# Nanobody mutations at the surface of RimI

Target, ribosomal protein S18 acetylase RimI from Eubacteriales: MDFQVIRATREFAFDMGYVHSCSWQEAYTGIIPDEIIKTFTPENRAKIFLDVLENPLEEYYLFKVDDRPAGIASLAKSHEKNMPNYIGEIYSIYFHPDFWGTEVTQKGFQFCINRLKDLGFSEITIWVLNDNLRAKRFYERNGFKLDGNSKEIEIGVKLLEVRYSKRIL

Starting nanobody: QVQLVESGGGLVRPGGSLRLSCAASGSLEDANSVGWYRQAPGKQRELVARIYSSDSTDYADSVKGRFTISRDNAKNAVYLQMNSLKPEDTAVYYCNAWNPRHFLGYYWGQGTQVTVSS

Residues are numbered sequentially along each chain, not by an antibody scheme. All structures and changes in binding come from computation, not experiment.

The nanobody's CDR3 lies against a largely aromatic part of the target that includes His20, Trp24, Phe49, Tyr60 and Tyr94. CDR2 sits beside the target loop running from Glu54 to Glu58. Each variant is built on the running best and compared with it, and its mutations are carried forward only where stated.

## Arg50→Leu and His102→Tyr

This pair leaves predicted binding about level. In CDR2, Leu50 meets target Leu57 more closely than arginine does. In CDR3, Tyr102 reaches target Val128, Leu129 and Ile153 but gives up histidine's hydrogen bond to target Tyr94.

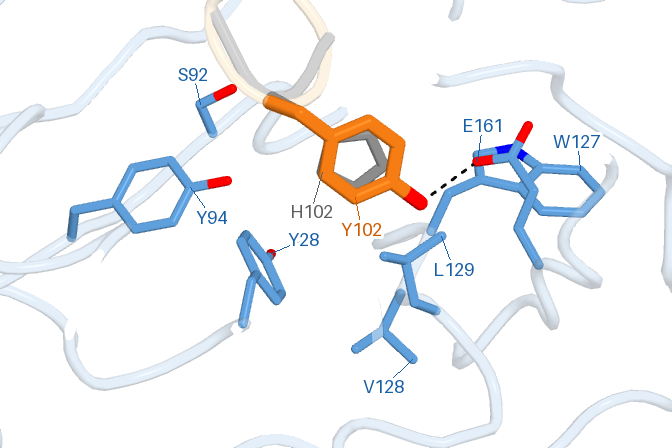
His102→Tyr near target Tyr94, Leu129 and Glu161, with the old side chain gray, the new one orange and the target blue. Dashes in these pictures mark polar contacts in a single prediction; the discussion ignores those that don't recur across predictions.

## Tyr52→Trp

The variant scores alongside the running best. Either ring at this CDR2 position rests against target Leu57, and the larger one finds no new partner.

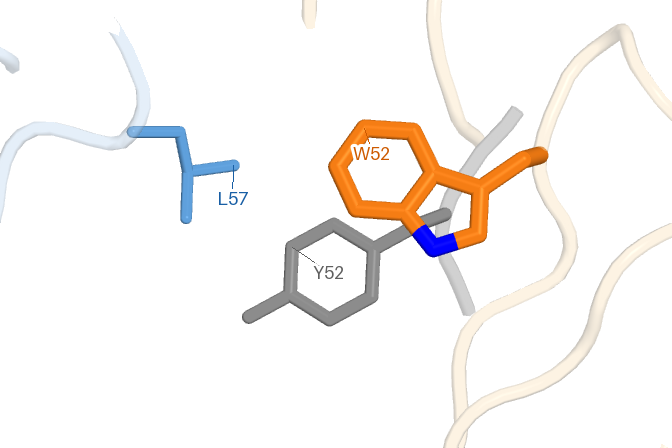
Tyr52→Trp beside target Leu57.

## Phe103→Tyr and Gly105→Met

The prediction hardly moves. CDR3's Phe103 fills a pocket lined by target His20, Phe49, Tyr60, Ile72 and Tyr94, whereas Tyr103 makes only glancing contacts and Met105 has no steady partner. The contacts do not explain why this loss costs so little.

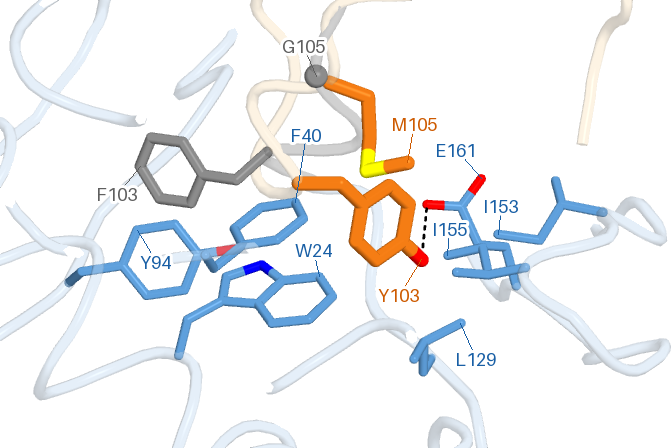
Phe103→Tyr and Gly105→Met near target Trp24, Phe40 and Tyr94, with the old binder laid onto the new pose.

## Arg101→Thr and Leu104→Phe

These CDR3 mutations come out ahead in the prediction and enter the running best. Thr101 gives up arginine's salt bridge with target Glu161 but removes a positive charge near target Lys151. Phe104 keeps leucine's contacts with target Trp24 and Ile155 and adds Phe40. Less repulsion and fuller hydrophobic contact are both plausible causes, which this variant cannot separate.

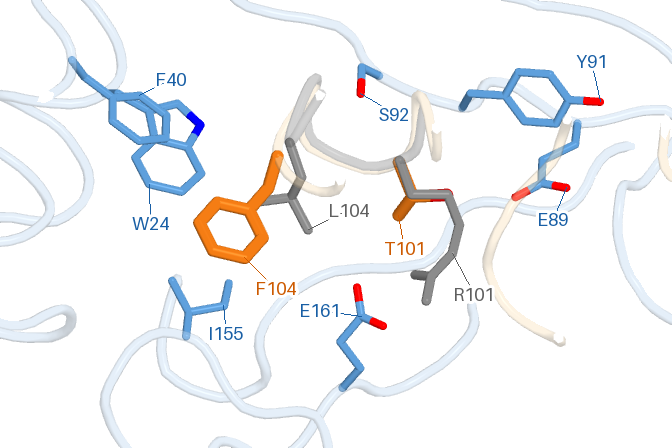
Arg101→Thr and Leu104→Phe with target Trp24, Phe40, Ile155 and Glu161.

## Asp58→Ala

Alanine is predicted to strengthen binding and is carried forward. This CDR2 position loses its hydrogen bond to target Asn55, while framework Tyr37 gains one to the backbone of target Asp51. Removing a negative charge near target Glu54 may outweigh the lost bond.

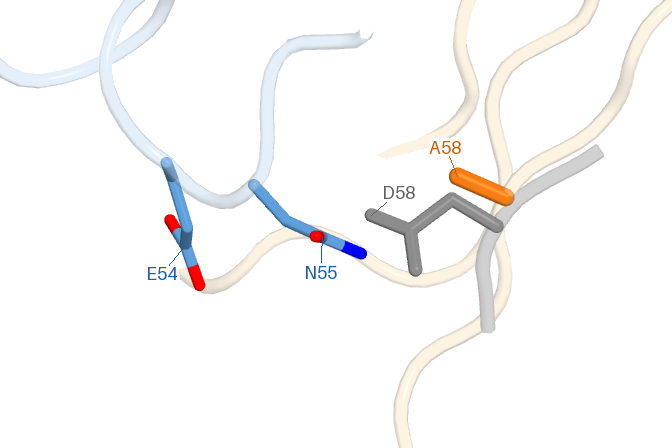
Asp58→Ala beside target Glu54 and Asn55.

## Phe103→Gly

The glycine variant scores below the running best. Its backbone still bonds to target His20 and Arg45, but no side chain remains to meet target Phe49, Tyr60 or Ile72. The vacated pocket probably accounts for the drop.

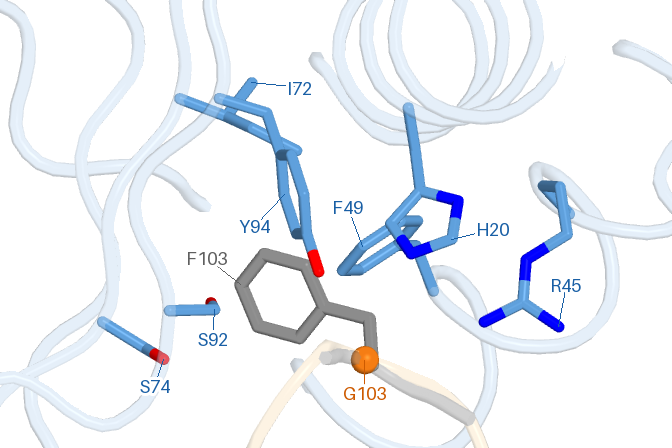
Phe103→Gly among target His20, Phe49, Ile72 and Tyr94.

## Thr101→Ser

Predicted binding is essentially unchanged. Both small side chains only brush target Tyr91, Ser92 and Glu161, so threonine's methyl group appears dispensable.

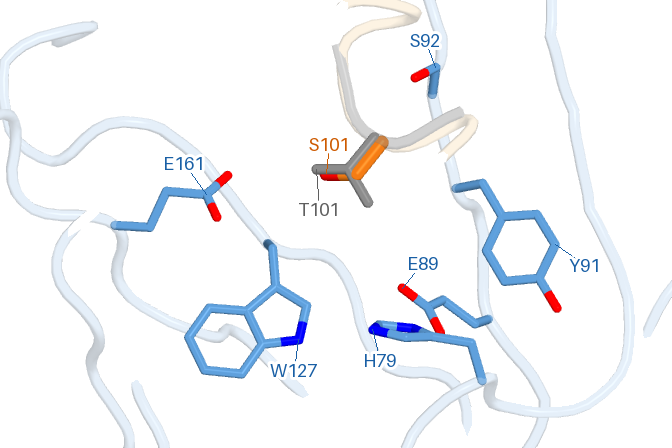
Thr101→Ser near target Tyr91, Ser92 and Glu161.

## Ser53→Asp

This CDR2 mutation ties with the running best in the prediction. Like serine, aspartate grazes target His79. It also approaches target Lys81, but without forming a salt bridge.

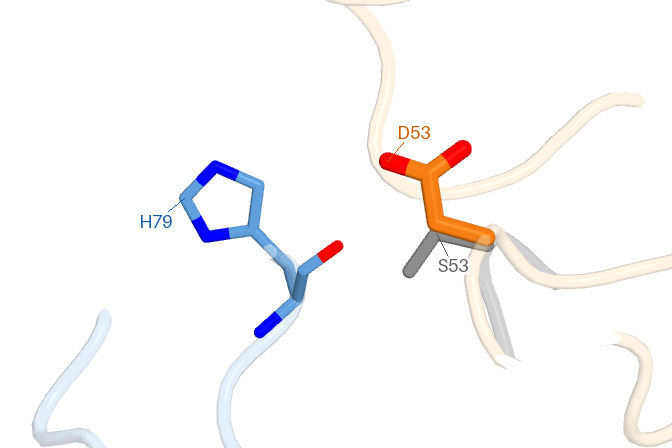
Ser53→Asp beside target His79.

## Tyr59→Asn and Phe103→Asp

Together these are predicted to weaken binding. In CDR2, Asn59 loses tyrosine's faint contact with target Asn55. Asp103 still meets target His20 and Phe49 and bonds to Ser92, but no longer reaches Tyr60, Ile72 or Tyr94. A charge in this hydrophobic pocket is the likelier cost, although the effects are not separated.

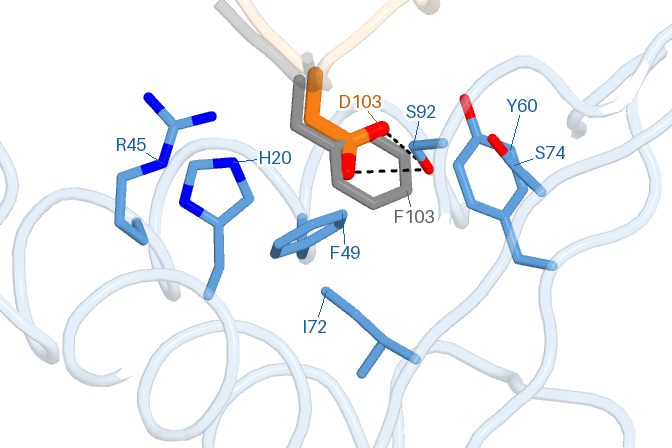
Phe103→Asp among target His20, Phe49, Tyr60 and Ser92.

## Tyr52→Asn

Asparagine scores above the running best and replaces tyrosine from here on. It stays against target Leu57, trading a hydrogen bond to that residue's backbone for one to target Glu58. The nanobody's Arg50 and Ser56 also settle against Leu57, and its Ala31 against target His79. The smaller side chain may let the surrounding loops sit closer.

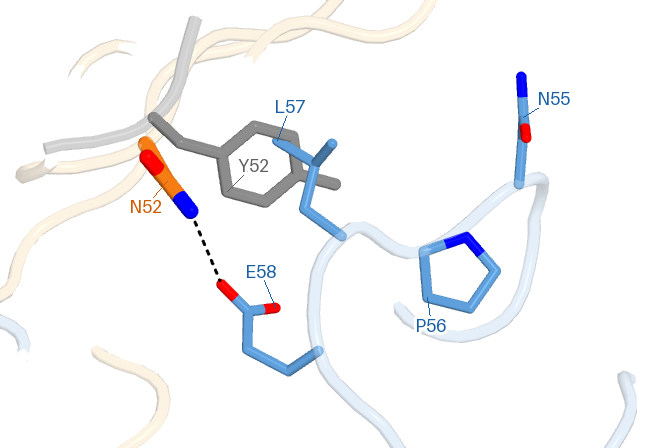
Tyr52→Asn beside target Leu57 and Glu58.

## Ile51→Leu

No clear difference emerges in the prediction. Both isomers at this CDR2 position only skim target Leu57, leaving little contact to gain or lose.

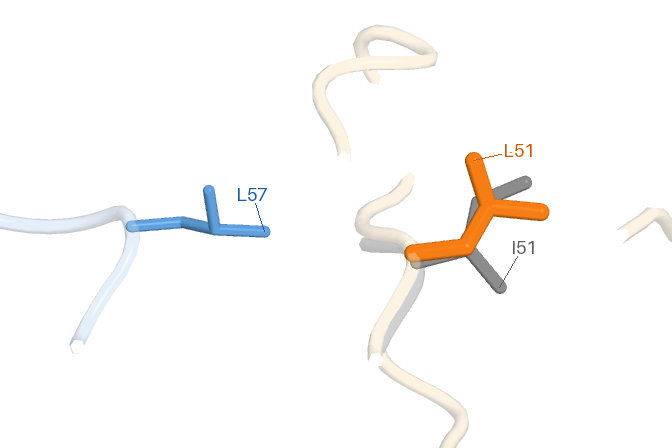
Ile51→Leu near target Leu57.

## Ile51→Pro and Phe104→Ile

The pair comes out far behind in the prediction. Ile104 retains phenylalanine's target partners, Trp24, Phe40 and Ile155, and Pro51 remains peripheral. However, the nanobody's Tyr37 and Arg50 lose their hydrogen bonds to the backbone of target Asp51. Proline may distort the start of CDR2, though a poorer fit of Ile104 cannot be excluded.

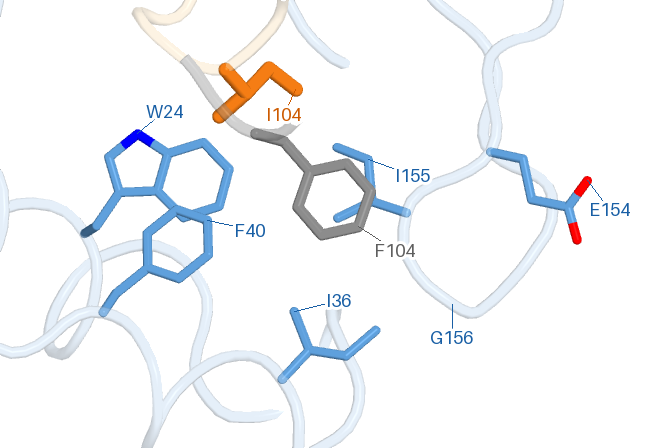
Phe104→Ile among target Trp24, Phe40 and Ile155.

## Phe103→Leu

Leucine scores on a par with phenylalanine. It keeps the contacts with target His20 and Phe49 and the backbone bond to target Arg45, and also meets Ser92 and Tyr94. An aliphatic side chain seems able to stand in for the ring.

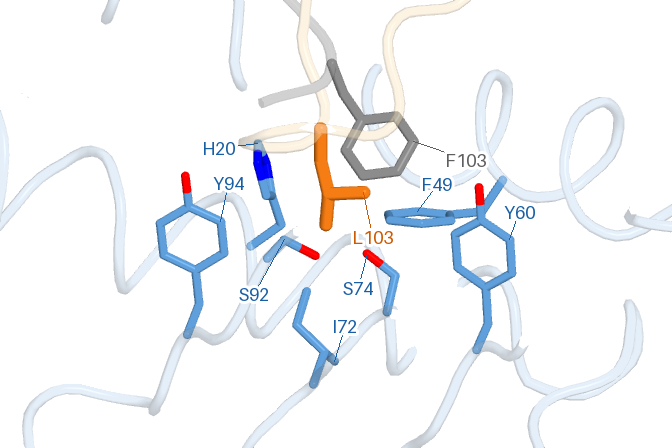
Phe103→Leu among target His20, Phe49 and Tyr94.

## Tyr106→Ser

Predicted binding holds steady. At this CDR3 position, serine still touches target Ile48 but loses tyrosine's hydrogen bond to target Asp51. The nanobody's Trp108 moves against Asp51, which may compensate.

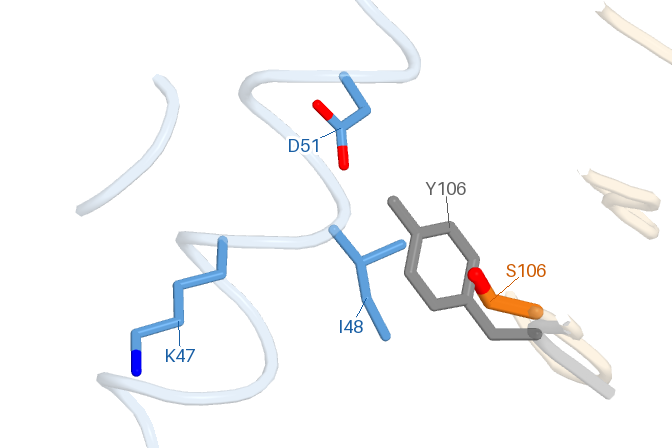
Tyr106→Ser beside target Ile48 and Asp51.

## Asn52→Tyr and Phe104→Leu

Restoring these two starting residues is predicted to weaken binding greatly. Tyr52 lacks asparagine's bond to target Glu58, and the nanobody's Ala31 and Leu47 lose contact with target His79 and Glu54, respectively. Leu104 keeps phenylalanine's three hydrophobic partners. The earlier single mutation at position 52 implicates tyrosine, but the contacts do not explain the size of the drop.

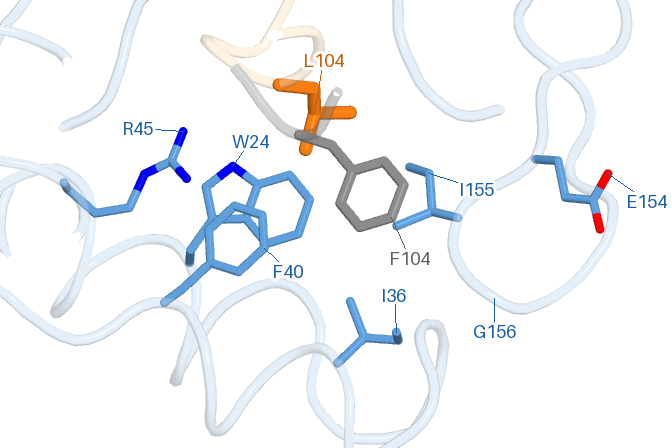
Phe104→Leu among target Trp24, Phe40 and Ile155.

## Ser33→Thr and Ile51→Tyr

The variant is level with the running best in the prediction. In CDR1, Thr33 turns serine's slight contact with target Glu58 into a hydrogen bond, while Tyr51, like isoleucine, only grazes target Leu57. The extra bond brings no evident net benefit.

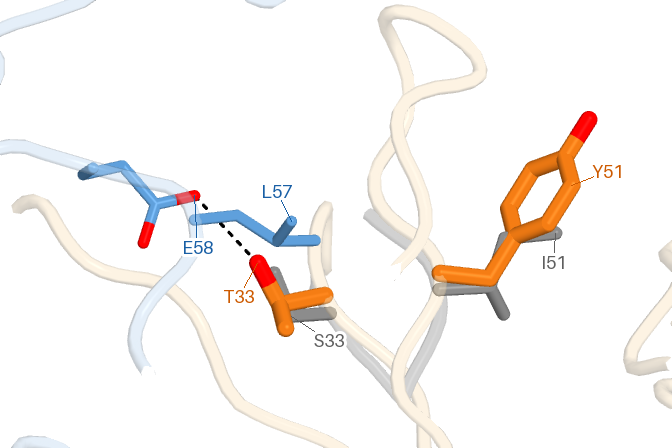
Ser33→Thr and Ile51→Tyr near target Leu57 and Glu58.

## Thr57→Ala and Phe104→Leu

This combination neither gains nor loses appreciably in the prediction. CDR2 position 57 stays marginal to target Leu57, and Leu104 again meets target Trp24, Phe40 and Ile155. Leucine's tolerance here points further toward Tyr52 as the cause of the earlier drop. The bond from Asn52 to target Glu58 also disappears, so it is unlikely to be asparagine's whole advantage.

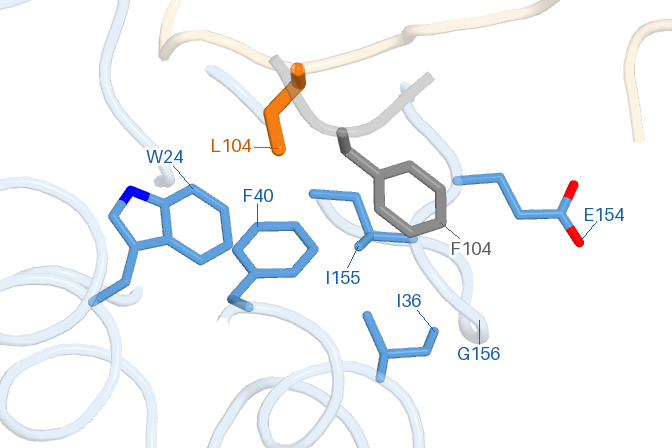
Phe104→Leu with target Trp24, Ile36, Phe40 and Ile155.

## The final design

The best design overall carries Tyr52→Asn, Asp58→Ala, Arg101→Thr and Leu104→Phe. It scores far above the starting nanobody, and its interface is predicted with confidence.

Final sequence: QVQLVESGGGLVRPGGSLRLSCAASGSLEDANSVGWYRQAPGKQRELVARINSSDSTAYADSVKGRFTISRDNAKNAVYLQMNSLKPEDTAVYYCNAWNPTHFFGYYWGQGTQVTVSS

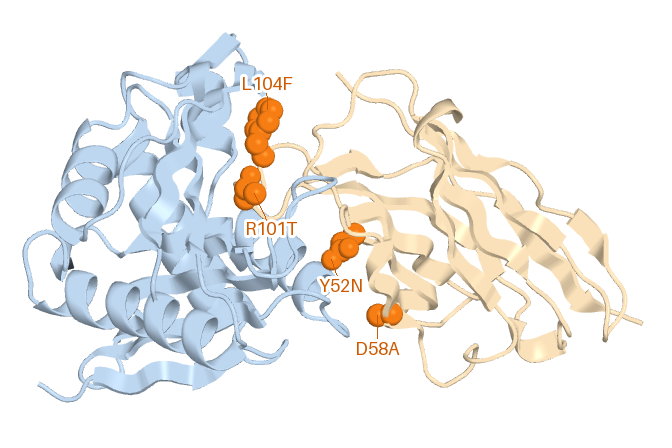
The final complex, with the target pale blue, the nanobody pale orange and the side chains that differ from the start as orange spheres.

## What the target wants from a binder

The predictions favor two sizeable hydrophobic side chains in CDR3. Position 103 meets target His20 and Phe49, where phenylalanine and leucine do equally well. Position 104 meets target Trp24, Phe40 and Ile155, using phenylalanine or, apparently, leucine. Small polar residues suit position 101, although threonine's benefit over arginine is never isolated.

In CDR2, the predictions favor asparagine over an aromatic ring at position 52, beside target Leu57 and Glu58, and alanine over aspartate at position 58. The nanobody's Tyr37, Arg45 and Arg50 support the modelled interface through polar contacts with target Asp51, while positions 53 and 106 tolerate the changes tried.

The substitutions to avoid are glycine at position 103 and a return to tyrosine at position 52. Aspartate at 103 and proline at 51 are also suspect, though each is tested only alongside another mutation.